The binder covers a patch of loops and short helices on subunit beta of NADH-dependent phenylglyoxylate dehydrogenase from Clostridia, where nonpolar side chains lie among exposed backbone groups.

Target sequence: MKIVKSRPDLCTGCGACMIACSKVLYKVEDPDKSAIRIKERPGAESGYDIFVCNHCGKCISICSVEAIYKAKNGAVRIDAEKCVGCYMCVGFCPEQAMFVHKDINEPIKCIACGACVRACPTGAIYLEEQD

Starting minibinder, 89 residues: VRVEELIRILRSGNIERIIEAVEELVERVDEINEADALRIARELQKALRRRRRRRPYEILRYRLRYLARRFNPDYYRRVRRQIREPVPA

Computed backbone of the complex, before any changes:
Amino acid sequence: MKIVKSRPDLCTGCGACMIACSKVLYKVEDPDKSAIRIKERPGAESGYDIFVCNHCGKCISICSVEAIYKAKNGAVRIDAEKCVGCYMCVGFCPEQAMFVHKDINEPIKCIACGACVRACPTGAIYLEEQD
Amino acid sequence: VRVEELIRILRSGNIERIIEAVEELVERVDEINEADALRIARELQKALRRRRRRRPYEILRYRLRYLARRFNPDYYRRVRRQIREPVPA
């Protein structure tokens, strides 16, 4: 399957990826409901950090209620009906790519749909086949 | 803190005993190493399994988020703004 990879040096901070992602996941244009996040680096450093899931599956091992699983296509997904809202998976994500929102019980997580890549004007994110 | 006794209580299914034990844990959270804290959090996850939005279970969710925050500094730094807002009453 293909997963999203990043080249942060090409990012302009435009936010198009977050809008596209929130639109796919929650049918709203709201960066706070995006599974990919762009954050301006603090201090004197210029540029942006890009936080996006690599589908490594660490969150599956953290979730003792088995709400997180690997789908047939290899994407790591969350079953919202099993999720208890504890956010252990958010805290232990090595890519820091799981997010919370006050109106959504389960963490916001990438589903490997590629919409963010299609929205990016600079190629700062791209799809790469995962072995 | 008696970690093994707490684990037994968490597995008991008695929501009132579980809340009492977790409230005592919160008062003494600095006495628990990270590995034991993770064990406790995993058992608390299981105690919450598909439980309803009833008040006792909302209290447990909040406490579990507090425990995760205490023992994972990266978790707290990354999510603190997003989880400081309590679930509405």

The binder meets this surface mainly through its third, fourth and fifth helices. Every structure and binding outcome here comes from computation, not measurement. Each candidate is made from the running best, initially the starting design, and compared with it.

## Candidate 1

Q: Binder Arg61, in helix 4, hydrogen-bonds to the backbone of target Val84. If you tried R61V, what outcome would you anticipate?

A: Essentially no predicted change. Valine only grazes target Val84 and Gly85, suggesting that the lost bond contributes little. The starting design stays.

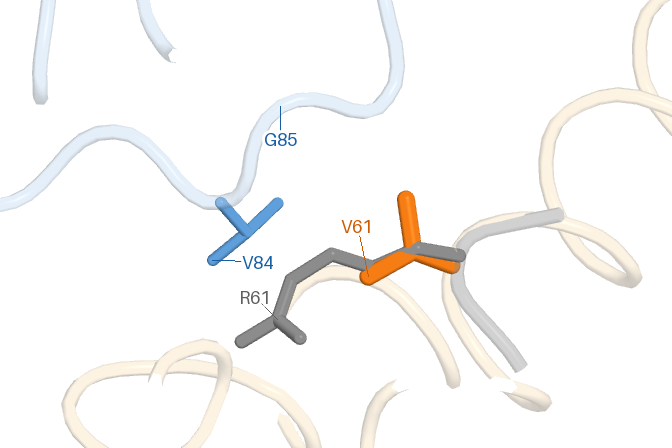
R61V beside target Val84 and Gly85, with the old side chain gray, the new one orange and target residues blue. Only one of the repeated predictions is pictured each time, with dashes for its possible hydrogen bonds; the text counts only contacts that most of the models share.

## Candidate 2

Q: Binder Glu85 sits in a loop without lasting target contact. Is it true that E85G would leave binding unaffected?

A: Yes, predicted binding is essentially unaffected. Glycine makes no lasting contact either, although the pose shifts, binder Asn72 loses its bond to target Gly91, and binder Gln82 stops packing against target Val100. The mutation is not kept.

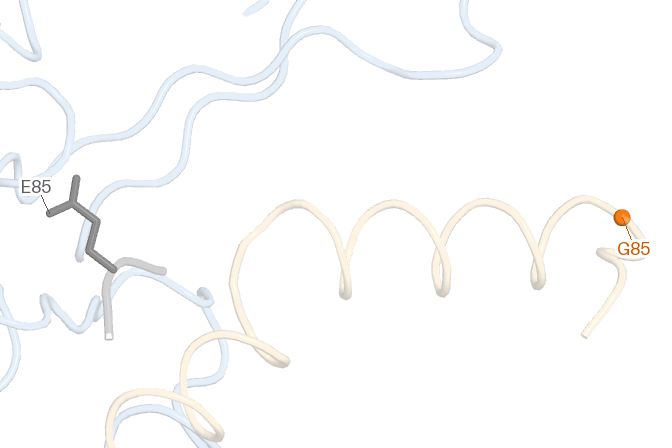
E85G, with the old binder laid onto the new pose and no target residue near enough to draw.

## Candidate 3

Q: Binder Leu64, in helix 4, rests against target Cys86, while binder loop residue Asn72 hydrogen-bonds to the backbone of target Gly91. Does the L64F/N72F variant hold on more tightly?

A: Seemingly yes, as modelled, and it becomes the running best. Phe64 touches target Cys86 and Met88, and Phe72 meets target Met88 and Phe92. In the shifted pose, binder Tyr75, Tyr76 and Val79 also gain contacts. The rings probably bury more nonpolar surface, though neither can be credited alone.

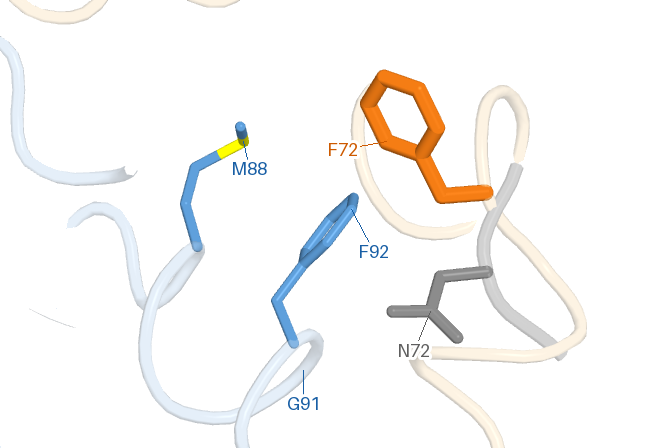
N72F beside target Met88, Gly91 and Phe92.

## Candidate 4

Q: Binder Arg65, in helix 4, bonds to the backbone of target Gly85 and lies against target Tyr87; binder Phe72 covers target Met88 and Phe92. Gain, loss or no change from R65N/F72M?

A: A large predicted loss. No reliable pose emerges, so the new contacts are unknown. Losing arginine's reach, the aromatic ring or both may be responsible.

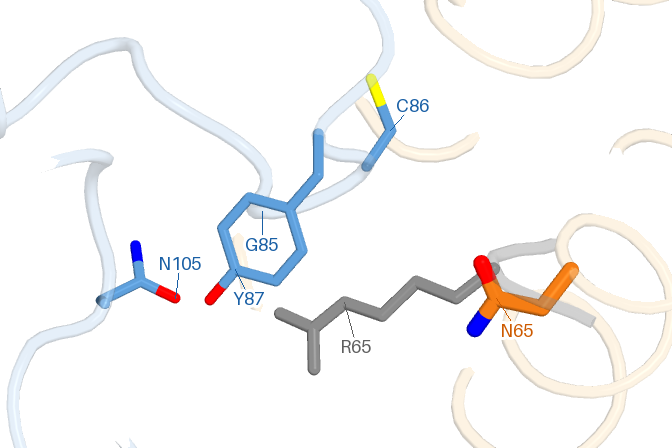
R65N with target Gly85, Cys86, Tyr87 and Asn105.

## Candidate 5

Q: R65M alone replaces the binder arginine that contacts target Gly85 and Tyr87. Could it give a tighter hold?

A: No, a far looser hold is predicted, with no dependable pose. Methionine is long and flexible but cannot donate a side-chain hydrogen bond, which suggests that arginine's charged tip matters here.

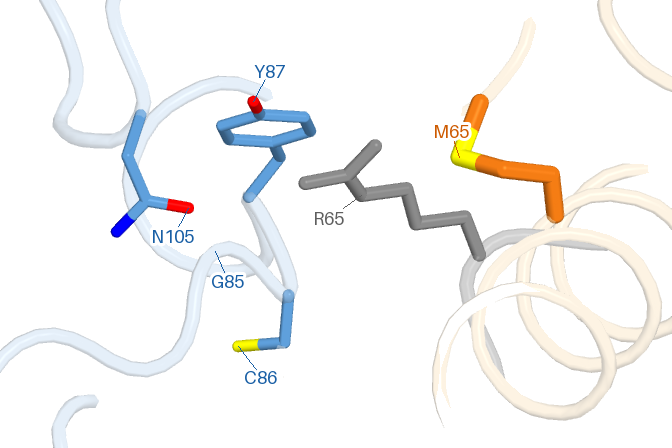
R65M with target Gly85, Cys86, Tyr87 and Asn105.

## Candidate 6

Q: Binder Ala41, in helix 3, sits against target Met88, which binder Ala68, in helix 4, only brushes. What would you anticipate from A41S/A68F?

A: A large predicted improvement, and a new running best. Ser41 keeps the Met88 contact, while Phe68 reaches target Tyr87, Met88 and Phe92. The pose shifts: binder Arg78 engages target Gly91, though binder Phe72 leaves Met88. The new ring plausibly fills a nonpolar gap, but serine's share is not isolated.

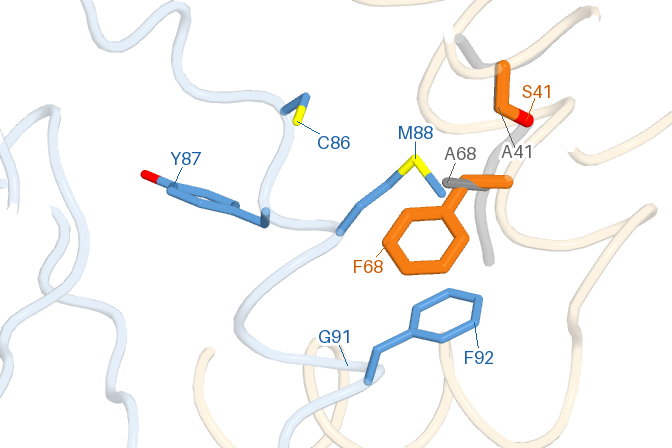
A41S/A68F with target Cys86, Tyr87, Met88, Gly91 and Phe92.

## Candidate 7

Q: Binder Phe72 now touches target Phe92. Binder Gln82, in helix 5, bonds to the target backbone at Met98 and Val100 and leans on Phe99. Is it true that F72W/Q82I would leave binding unaffected?

A: No, predicted binding drops sharply. Trp72 contacts target Met88 and Phe92, and Ile82 meets target Tyr87 and Val100. However, glutamine's bonds disappear, as does the bond from binder Arg78 to target Cys93. Nonpolar packing may not compensate for them.

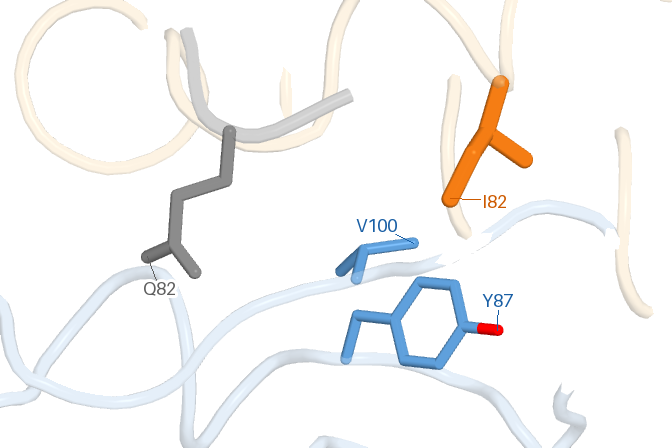
Q82I near target Tyr87 and Val100, with the old binder laid onto the new pose.

## Candidate 8

Q: Binder Phe64 covers target Cys86 and Met88, and binder Phe72 meets target Phe92. Does the F64I/F72N variant hold on more tightly?

A: Seemingly not; its modelled grip loosens greatly. Asn72 still touches target Phe92, but Ile64 makes no lasting contact, and binder Arg42 loses hydrogen bonds. The smaller side chains probably leave the nonpolar patch less covered.

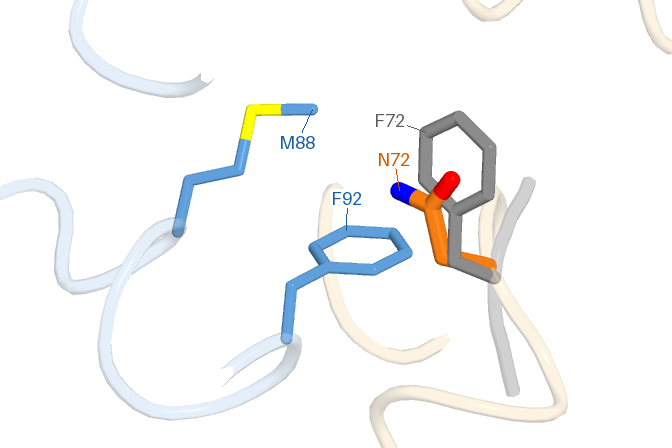
F72N beside target Met88 and Phe92.

## Candidate 9

Q: Binder Ser41 touches target Met88, and binder Phe72 touches target Phe92. Gain, loss or no change from S41A/F72L?

A: A large computed loss. Ala41 retains the Met88 contact, but Leu72 only skims that residue and misses Phe92. The pose shifts, and binder Phe64 leaves Met88. Leucine may lack the ring's reach, though removing serine could also matter.

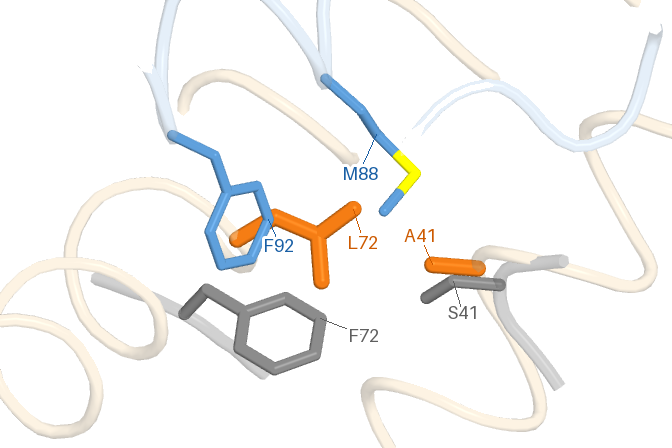
S41A/F72L beside target Met88 and Phe92.

## Candidate 10

Q: Binder Arg42, in helix 3, bonds to target Ser64 and the backbone of target Ser61; binder loop residue Arg51 bonds to the backbone of target Glu81. Could R42N/R51P tighten the hold?

A: No, a looser hold is expected. Asn42 keeps the Ser64 contacts, but the backbone bonds vanish and Pro51 makes no lasting contact. Proline's restricted backbone may also strain the loop.

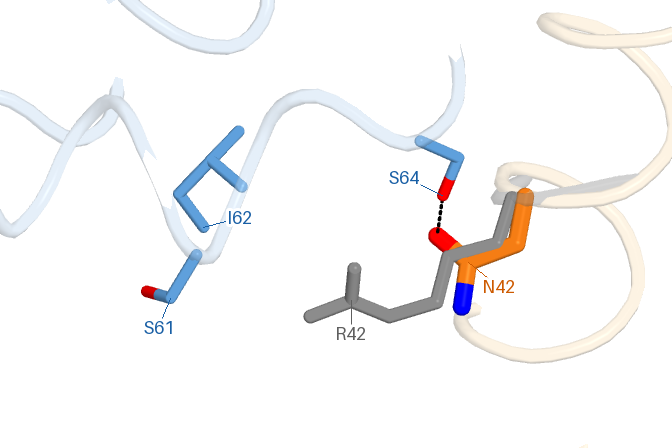
R42N with target Ser61, Ile62 and Ser64.

## Candidate 11

Q: R42G removes the binder side chain that bonds to target Ser61 and Ser64. What outcome would you anticipate?

A: A predicted improvement, making this the running best. Gly42 hardly reaches Ser64, while binder Phe72 regains target Met88 and binder Gln45 leaves it. The contacts do not readily explain the gain, but arginine's bonds here appear dispensable.

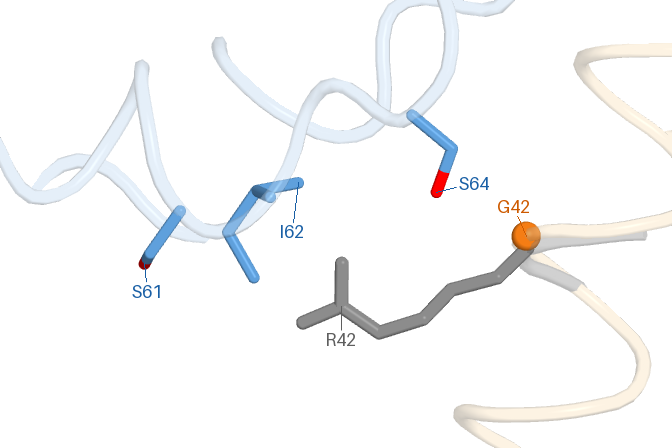
R42G with target Ser61, Ile62 and Ser64.

## Candidate 12

Q: Binder Gln45, in helix 3, bonds to the target backbone at Ile62 and Ser64 and to the Ser64 side chain, and rests against target Cys86. Is it true that Q45F would leave binding unaffected?

A: No, predicted binding falls steeply, and the binder's placement becomes uncertain. A phenyl ring cannot reproduce an amide's hydrogen bonds and may crowd this target loop.

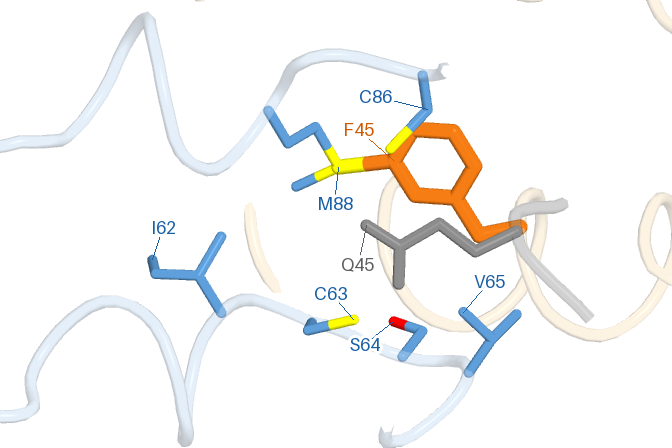
Q45F near target Ile62, Ser64, Cys86 and Met88.

## Candidate 13

Q: Binder Gly42 brushes target Ser64, while binder Gln45 bonds to target Ile62 and Ser64. Does the G42L/Q45N variant hold on more tightly?

A: Seemingly not; its predicted grip is far weaker, without a trustworthy pose. Asparagine keeps the amide but is one carbon shorter and may fall short of the target backbone. Leucine's bulk could contribute too.

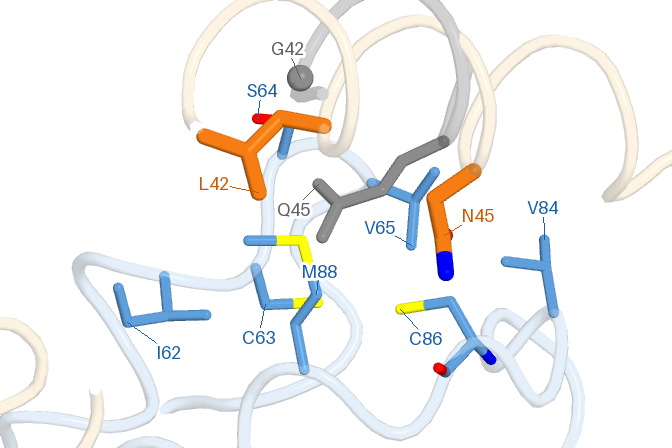
G42L/Q45N near target Ile62, Ser64 and Cys86, with the variant laid onto the earlier design's pose.

## Candidate 14

Q: Binder Gln45 bonds to the target around Ser64, and binder Val79, in helix 5, nestles against target Val90. Gain, loss or no change from Q45S/V79R?

A: A large predicted loss. In a shifted pose, Ser45 makes only glancing contacts, Arg79 grazes target Lys39, and binder Arg78 loses its backbone bonds. Serine is probably too short, and arginine may suit the nonpolar Val90 site poorly.

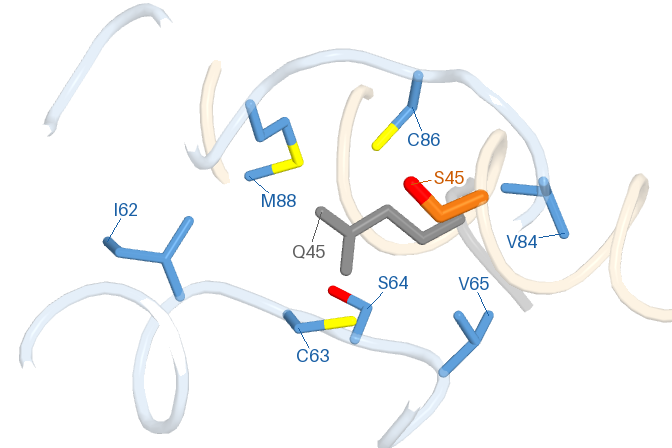
Q45S near target Ile62, Ser64, Val65 and Cys86.

## Candidate 15

Q: Binder Phe68 now rests on target Met88; binder Gln82 touches target Phe99 and Val100, bonding to the latter's backbone. Could F68S/Q82R give a tighter hold?

A: No, the computed hold is looser. The pose shifts, Ser68 scarcely reaches Met88, and Arg82 finds no lasting partner. New contacts from binder Arg61 and Tyr76 apparently cannot offset the lost packing and bonding.

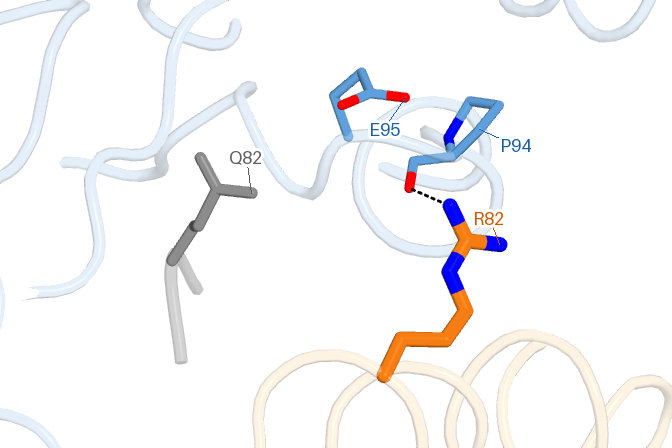
Q82R near target Pro94 and Glu95, with the old binder laid onto the new pose.

## Candidate 16

Q: Binder Lys46, in helix 3, lies against target Ser64. Binder Arg65 bonds to the target backbone at Gly85 and Cys86 and touches Tyr87. What would you anticipate from K46Y/R65L?

A: A predicted decline. Tyr46 only brushes target Val65 and Leu65 has no lasting contact, although binder Tyr57 gains a backbone bond to target Val84. As with the other Arg65 replacements, losing its long polar reach is a likely cause.

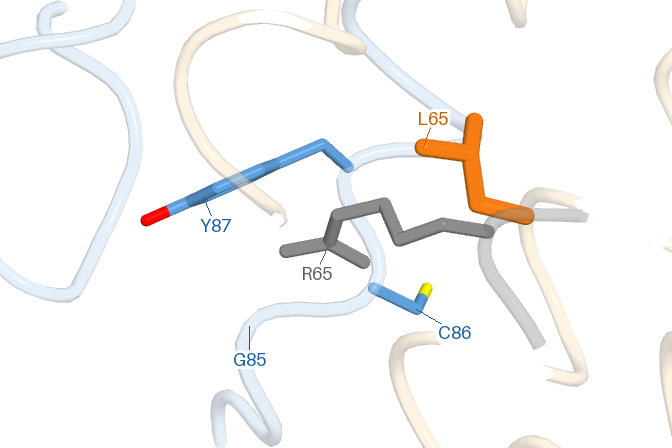
R65L with target Gly85, Cys86 and Tyr87.

## What this target wants

The overall best is candidate 11, carrying A41S/R42G/L64F/A68F/N72F. It is predicted to bind far better than the start, with a confidently modelled interface.

Final sequence: VRVEELIRILRSGNIERIIEAVEELVERVDEINEADALRISGELQKALRRRRRRRPYEILRYRFRYLFRRFFPDYYRRVRRQIREPVPA

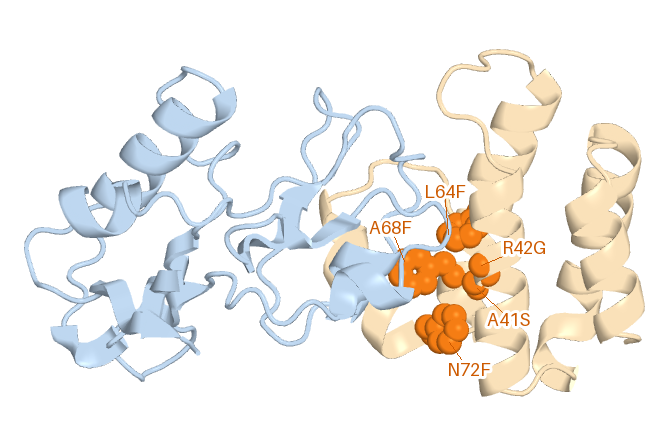
The final complex, with the target pale blue, the binder pale orange and side chains that differ from the start as orange spheres.

The predictions favor phenylalanines at binder positions 64, 68 and 72, which surround target Met88 and extend to Cys86 and Phe92. They also favor keeping the small binder residues Ser41 and Gly42. The evidence for the rings and serine comes from paired mutations, so their individual shares remain uncertain.

Around this nonpolar center, they favor long polar side chains that reach the target backbone: binder Gln45 to target Ile62 and Ser64, and binder Arg65 to target Gly85 and Cys86. Binder Arg78 and Gln82 appear to serve similarly, on less direct evidence, while binder Val79 covers target Val90.

The predictions discourage shortening these polar anchors, making them nonpolar, or exchanging the phenylalanines. Yet a modelled hydrogen bond is not always worth keeping: binder Arg61 can go at no evident cost, and replacing Arg42 with glycine improves predicted binding.